# Designing a minibinder against interleukin-24

The target is primate interleukin-24.

Target sequence: MASRMRMATLTCLSLLLLWIQVPGAQGQKFQFGPCQVKGVVPQKLWEAFWAVKDTMQAQDNVTSVRLLHQEVLQNVSAAESCYLVHSLLEFYLKTVFKNYHDRTAEVRTLKSFSTLANNFILIVSQLQPSQENEMFAIRDSAHRRFLLFRRAFKQLDMEAALTKALGEVDVLLTWMQKFYKF

Starting sequence of the 68-residue binder: QSFAEQLRKLSVFIDEAEQDPEFAAEYREVKAEFERAKAAGEESAAEVRRRFLFHVVPLLLFYFRMNQ

Backbone model:
């Protein structure tokens, strides 16, 4: 079972890399419910993460724990997705990337994560989650999902938590890509 | 690699992932959009196929990563 899942992951990543290299067919935008994001394409996100994926995932020694687990990301409605992606990307920017940057001297990984961070900033700058009263239940539901992720992060030592969060960027990107429109 | 070969490689993994109701529902939507785009005839076959695989592969990655 584990070897088949690794083989499935490698096969899917190989195909993803082939398509990232094909120019012209990049689609148009992320649509997180009412929130539209242009000018950031999955290709740029995957290229930046791909450079560090094996390094970060190999360093994750706490494999029984998942931060972006089922209760965080499965069955997220379109309306919830704008609030949830906003909270997750803000956390990656303000906590994950920042603390990793402060703690590492590895130039190659820092460049890759700086590229991811710059793209996350571009995404976040275009997210305008509604502040209308009608949306409070949806916002609160998305916030509860985010709190599950944050609580899982806080239960680990900082270095273990950073390593795991950085290694789970592929989970984050695959989830976000569900909302990408051609 | 050809589209048929790429899909053949993925079909084993798709069959396994369809056990998960969320994956199955999302894959059904991607398949429906693929069939609509083919029937509309407004895009080349290569563009329609590329778009289909662009959506299927991340769904499979998400499924297998969530179950690792």
């Amino acid at each position: 079972m584990a070897s088949r899942m690794r083989m499935a992951t490698l096969t899917c990543l190989s195909l993803l890399l082939l398509w990232i290299q094909v120019p012209g067919a990049q689609g148009q935008k992320f649509q997180f419910g009412p929130c539209q994001v242009k000018g950031v394409v999955p290709q740029k996100l995957w290229e930046a993460f791909w450079a560090v994926k094996d390094t970060m995932q190999a360093q994750d020694n706490v494999t029984s724990v998942r931060l972006l687990h089922q209760e965080v990301l499965q069955n997220v409605s379109a309306a919830e997705s704008c609030y949830l992606v906003h909270s997750l990307l803000e956390f990656y920017l303000k906590t994950v990337f920042k603390n990793y940057h402060d703690r590492t001297a590895e130039v190659r990984t820092l460049k890759s994560f700086s590229t991811l961070a710059n793209n996350f900033i571009l995404i976040v700058s275009q997210l305008q989650p509604s502040q209308e009263n009608e949306m409070f239940a949806i916002r609160d539901s998305a916030h509860r999902r985010f709190l599950l992720f944050r609580r899982a992060f806080k239960q680990l030592d900082m270095e273990a938590a950073l390593t795991k969060a950085l290694g789970e960027v592929d989970v984050l990107l695959t989830w976000m890509q569900k909302f990408y429109k051609f | 690699q050809s589209f048929a070969e790429q899909l053949r490689k993925l079909s084993v993994f798709i069959d396994e992932a369809e056990q998960d109701p969320e994956f199955a529902a999302e894959y059904r939507e991607v398949k429906a959009e693929f069939e609509r785009a083919k029937a509309a005839g407004e895009e080349s076959a290569a563009e329609v196929r590329r778009r289909f695989l662009f959506h299927v592969v991340p769904l499979l990655l998400f499924y297998f990563r969530m179950n690792q």

All structures and binding outcomes here are computed predictions, with no experimental measurements behind them.

## The side chains around target K178

Trial 1 makes the mutation E26D in helix 2 of the binder, where E26 forms a salt bridge with target K178. Compared with the starting design, computed binding goes up sharply. D26 keeps the salt bridge, while binder M66 gains a backbone hydrogen bond to target Q70 and binder F62 loses contact with target V171. The shorter aspartate may hold the charge pair with less flexibility, although the contacts do not fully explain so large a gain. This variant becomes the reference, the best design so far, on which the next trial is built and against which it is judged.

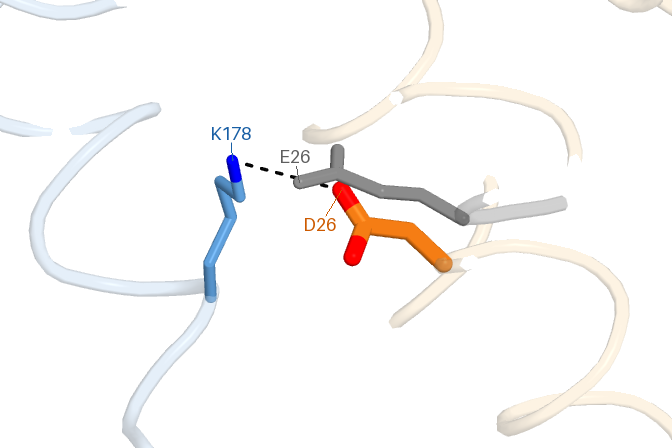
Binder mutation E26D beside target K178, with the old side chain gray, the new one orange and the target blue, as in all the close-ups. Each close-up shows one of several predicted models, with close polar atoms joined by dashes; the text follows the consensus of the predictions, so the two can differ.

Trial 2 introduces L59D in helix 3, replacing a leucine that rests against the same target lysine. The mutation is predicted to be severely damaging, and no reliable pose emerges. Lysine has a hydrocarbon stem as well as a charged tip, and leucine probably covers that stem. An aspartate here would give up the nonpolar contact and might bury a charge. The reference keeps L59.

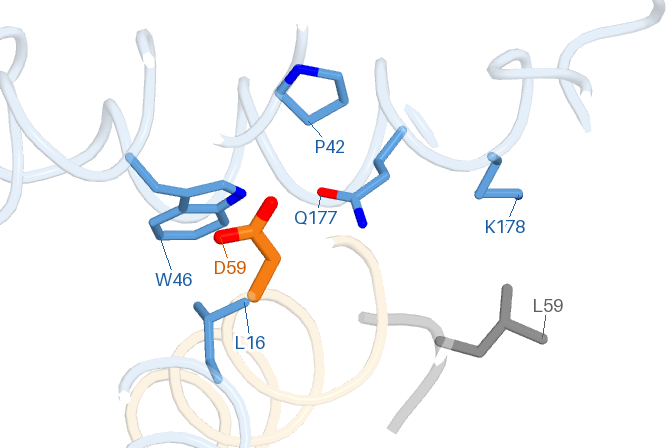
L59D laid onto the reference pose, with target L16, P42, W46, Q177 and K178.

Trial 3 tests E22H in helix 2. Binder E22 touches target Q74 and N75, hydrogen bonds to the N75 backbone and pairs with K178. The substitution is predicted to be tolerated, with no clear gain. H22 retains only the Q74 contact, and the pose shifts: binder F13 moves from target A8 and T11 to T9 and L13, and binder V57 reaches target L17. The new packing may offset the lost polar interactions. E22 stays.

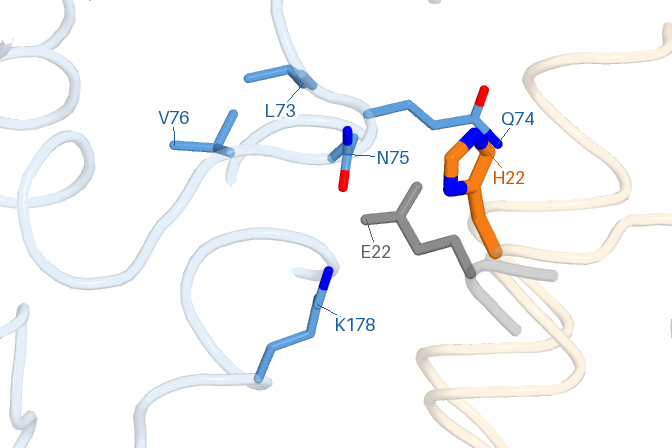
E22H with target L73, Q74, N75, V76 and K178.

## The nonpolar face of helix 3

Trial 4 combines R51F and L60F. In the reference, binder R51 lies against F182, the last residue of the target sequence, and binder L60 touches target C12. Computed binding goes down steeply, and the binder cannot be placed with confidence. Rigid rings may fit poorly where more adaptable side chains sit, but the trial cannot show which mutation is responsible. Neither is retained.

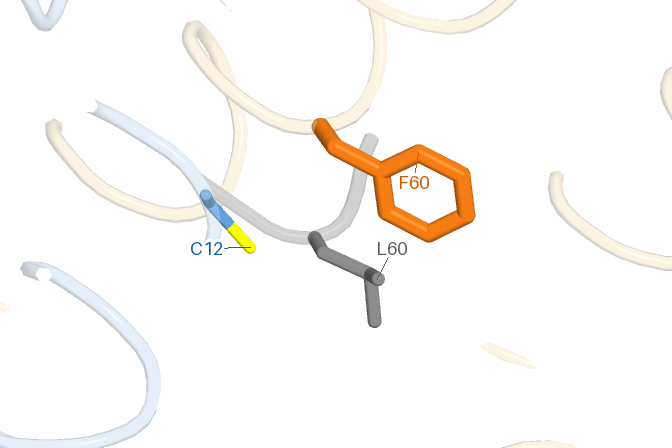
L60F laid onto the reference pose, with target C12.

Trial 5 pairs F54L with L60I. Binder F54 contacts target P42, Q177, Y180 and F182, and its backbone hydrogen bonds to Q177; L60 again starts against target C12. The pair is expected to hurt. In a shifted pose, L54 keeps F182 and the hydrogen bond but exchanges its other neighbors for target I20 and Q21, while I60 meets target L13. Leucine may be too small to fill the ring's place, though the two mutations cannot be separated here. Both are discarded.

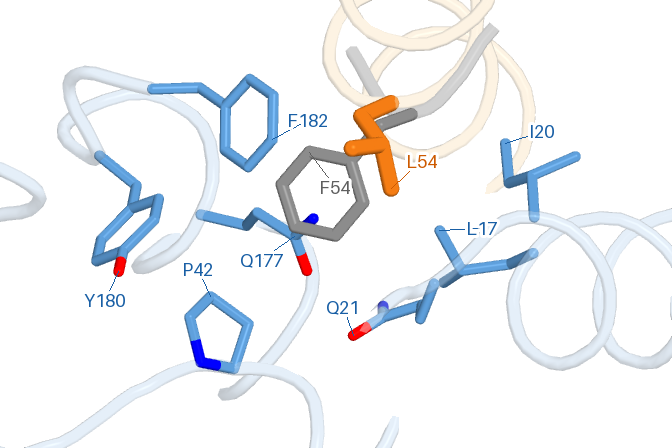
F54L with target L17, I20, Q21, P42, Q177, Y180 and F182.

Trial 6 makes V57P, at a binder position that sits against target C12 and L15. This is predicted to be highly damaging, and the model finds no dependable pose. Proline lacks the amide hydrogen needed for helical hydrogen bonding. Placed directly before the existing P58, it probably distorts the helix that supplies most of the interface. The reference keeps V57.

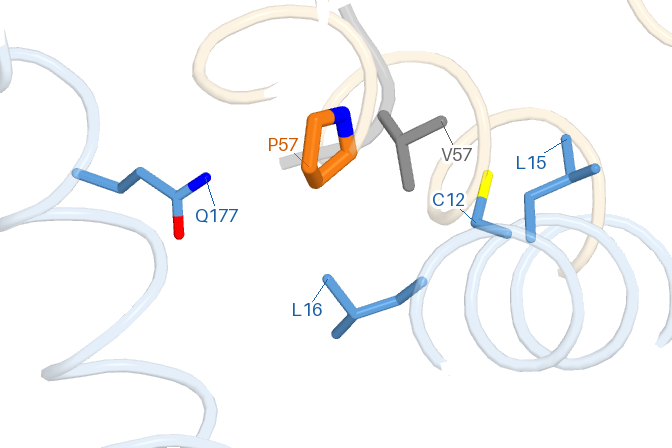
V57P laid onto the reference pose, with target C12, L15, L16 and Q177.

## The target's N-terminal helix and the binder's periphery

Trial 7 places K9M in binder helix 1, where the lysine has no lasting contact with the target. The mutation is predicted to be advantageous. M9 settles against target C12, and binder F54 picks up target V22. In exchange, binder E16 loses a salt bridge with target R4, and binder L53 and V57 leave target W19 and C12, respectively. A flexible, nonpolar methionine plausibly suits this leucine-rich stretch of the target better than a charged lysine does. The variant carrying E26D and K9M becomes the reference.

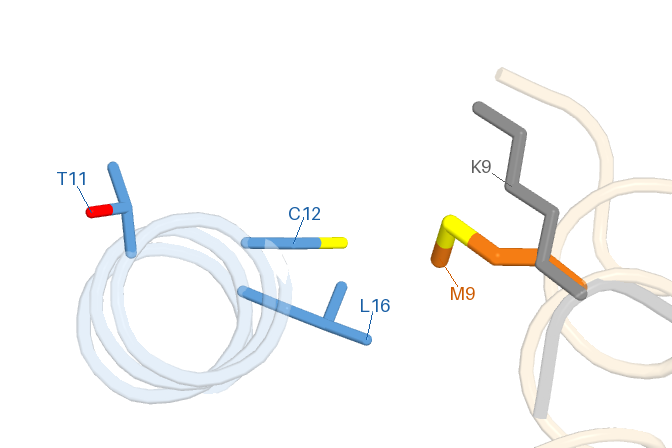
K9M with target T11, C12 and L16.

Trial 8 introduces L60R, replacing a binder leucine that now lies against target L13. Computed binding goes down. R60 still touches L13, and binder F3 and Q6 gain contacts along the same target helix, but binder E22 loses its hold on target Q74 and N75. Arginine's stem can imitate some of leucine's packing, yet its charged end is probably a poor match for these nonpolar surroundings. L60 remains.

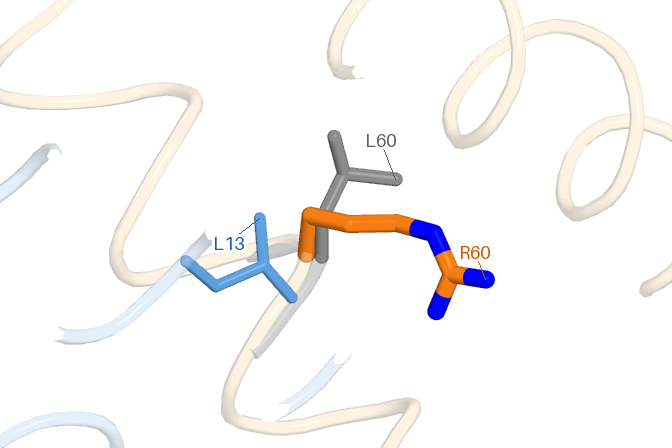
L60R with target L13.

Trial 9 tests E47T in helix 3, at a residue with no consistent target partner. Computed binding is essentially unchanged. T47 has no regular partner either, and the backbone hydrogen bond that appears between binder N67 and target R6 brings no clear benefit. Position 47 seems to lie outside the binding surface, and the mutation is not carried forward.

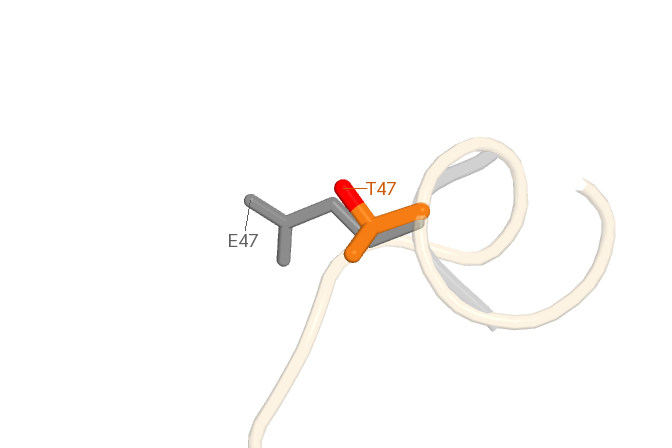
E47T, with no target residue close enough to be drawn.

## Contacts near the target's C terminus

Trial 10 makes F54L on its own. In the current reference, binder F54 touches target V22, P42, Q177, Y180 and F182 and keeps its backbone hydrogen bond to Q177. The single mutation is expected to hurt. L54 contacts target I20, Q21 and F182 and loses the hydrogen bond, while binder P58 parts from target T174. New contacts from binder R50 and L61 do not make up the difference. This result suggests that F54L could account for the decline in trial 5, and that the site prefers a broad aromatic ring to a smaller aliphatic group. F54 is kept.

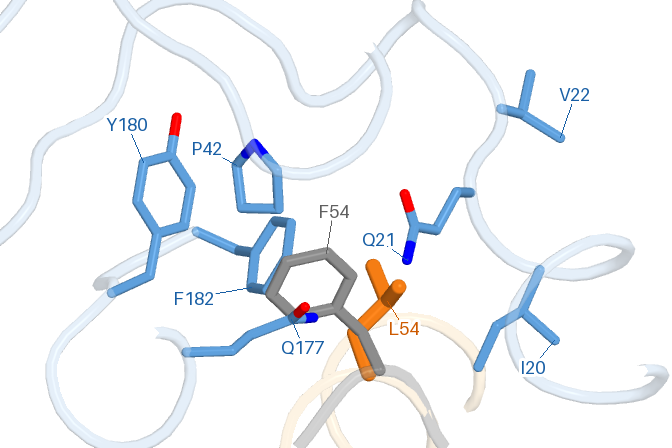
F54L with target I20, Q21, V22, P42, Q177, Y180 and F182.

Trial 11 changes the binder aspartate that pairs with target K178, through D26Q. Computed binding goes down by a wide margin. Q26 only grazes the lysine, and the hydrogen bond from binder M66 to target Q70 disappears, as does the contact between binder F54 and target V22. Glutamine is about the size of the original glutamate but carries no charge. Together, the variants at position 26 suggest that negative charge matters and that the shorter acid presents it better. D26 stays.

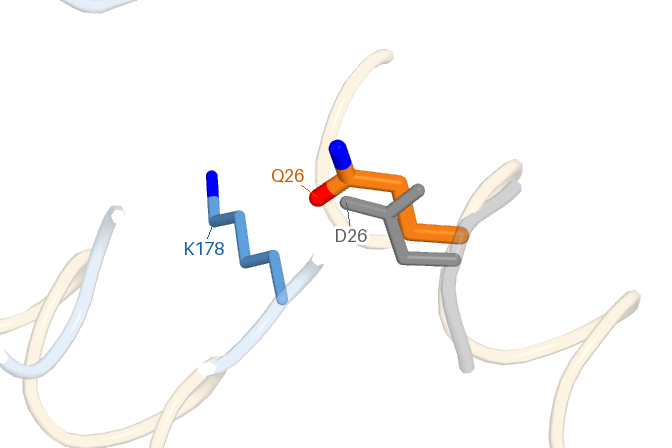
D26Q with target K178.

Trial 12 combines R51V and F54R. Binder R51 touches target F182, and binder F54 occupies the site bordered by target V22, P42, Q177, Y180 and F182. The combination is expected to hurt badly, and it yields no trustworthy pose. Arginine brings charge into a largely nonpolar site, while valine has less reach than R51 and is less favorable in a helix. Either or both could be the cause. The reference is unchanged.

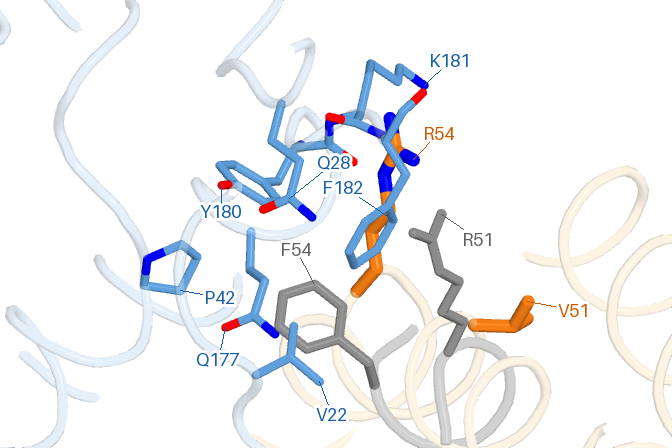
R51V and F54R laid onto the reference pose, with target V22, Q28, P42, Q177, Y180, K181 and F182.

Trial 13 joins H55K with P58S. Binder H55 rests on target F182, and binder P58 contacts target L17, T174 and Q177. The pair is predicted to be strongly advantageous. K55 keeps the F182 contact and hydrogen bonds to the backbone of target Q177 and Y180, while S58 forms its own hydrogen bond to Q177. Binder E33 and F34 also close in on F182, although F54 gives up Y180 and its hydrogen bond to Q177.

Lysine's long side chain can reach backbone carbonyls, and replacing proline may let helix 3 adopt a more regular shape. Neither mutation is tested alone, so the gain belongs to the pair. Both join E26D and K9M in the new reference.

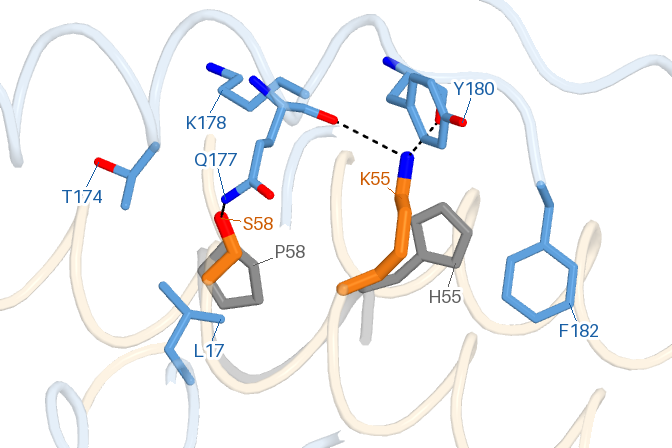
H55K and P58S with target L17, T174, Q177, K178, Y180 and F182.

## The connecting loop and the middle of helix 3

Trial 14 makes E42D in the binder loop between helices 2 and 3, where E42 has no persistent target contact. The mutation is predicted to be tolerated, leaving binding about level. D42 likewise stays clear of the target, and the only addition is a contact between binder F13 and target C12. Exchanging one acid for another away from the interface probably changes little. The reference retains E42.

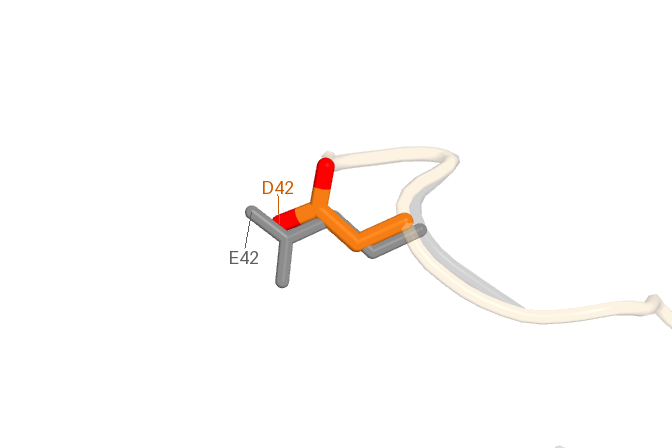
E42D, with no target residue near enough to be shown.

Trial 15 introduces S44P in the same loop, at another residue without a stable target partner. Computed binding goes down. P44 makes no steady contact, but the pose shifts. Binder F13 leaves target T9 and L13 for A8, binder M9 and L10 meet target T11 and L15, and binder E33 loses its hydrogen bond to the target F182 backbone. Proline may constrain the loop and alter how the helices are presented, an indirect effect that the contacts cannot confirm. S44 is kept.

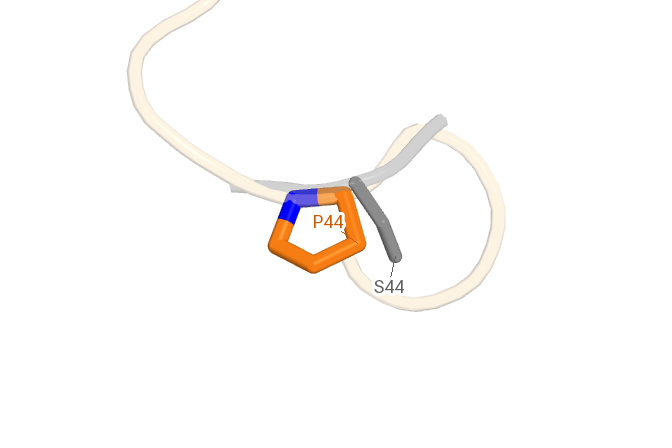
S44P with the old binder laid onto the new pose and no target residue close enough to be drawn.

Trial 16 tests V57T, with binder V57 now lying against target L13, L16 and L17. Computed binding hardly moves. T57 touches the same leucines, while binder F13 gains target C12 and binder F52 loses target F182. Threonine has nearly the shape of valine and, unlike proline, preserves backbone hydrogen bonding, which probably explains why it is accommodated. V57 remains in the reference.

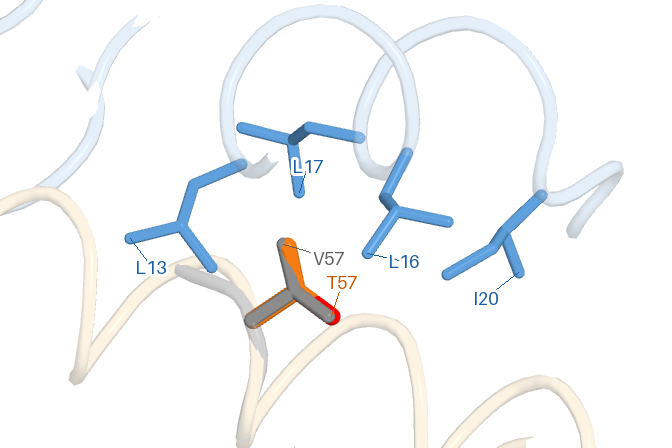
V57T with target L13, L16, L17 and I20.

Trial 17 reverses a charge with K55D. Binder K55 lies against target F182 and hydrogen bonds to the backbone of Q177 and Y180. The reversal is predicted to be very damaging. D55 manages only a hydrogen bond to Q177, and binder F34 and A37 lose contact with F182 as E33 loses its hydrogen bond there. Aspartate is short and cannot donate hydrogen bonds to carbonyls, and its charge may be unwelcome near binder E33 and the end of the target chain. K55 stays.

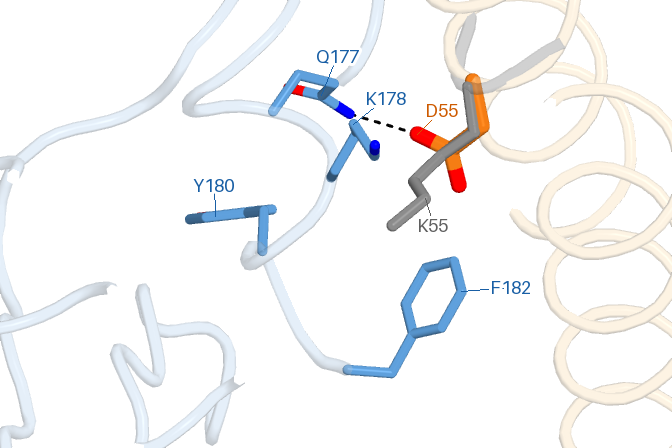
K55D with target Q177, K178, Y180 and F182.

## What the target wants from a binder

The best design overall comes from trial 13 and carries K9M, E26D, H55K and P58S. Its interface is modelled with confidence, and its predicted binding is far better than that of the starting design.

Final sequence: QSFAEQLRMLSVFIDEAEQDPEFAADYREVKAEFERAKAAGEESAAEVRRRFLFKVVSLLLFYFRMNQ

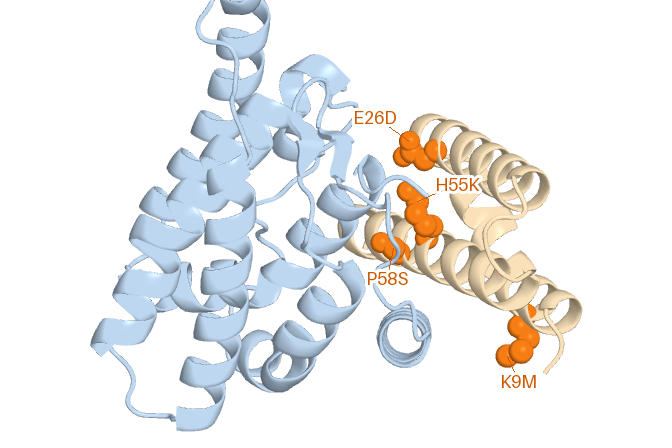
The whole final complex, with the target pale blue, the binder pale orange and the side chains that differ from the start as orange spheres.

The predictions favor a largely nonpolar face on helix 3. Binder F54 supplies an aromatic ring among target L17, I20, V22 and P42, a small branched residue at 57 meets the target's leucines, and L59 and L60 cover target K178 and L13. Binder L61, F62, F64, R65 and M66 extend the modelled interface, with R65 pairing with target D170, but their importance is untested. In helix 1, methionine is favored over lysine at position 9, although its C12 contact does not persist in the final model.

Around the target's C terminus, the predictions favor well-placed polar groups: a short acid at binder position 26 for K178, and K55 together with S58 for hydrogen bonds to Q177 and the Y180 backbone. Binder E33, F34, A37, V48, R51 and F52 help enclose target F182. The substitutions tried at binder positions 22, 42 and 47 make little difference.

The predictions argue against neutralizing binder D26, placing an acid at 55 or 59, putting arginine at 60 or shrinking F54 to leucine. They also disfavor proline at 57, within the binding helix, and at 44, even though that loop position makes no steady contact with the target.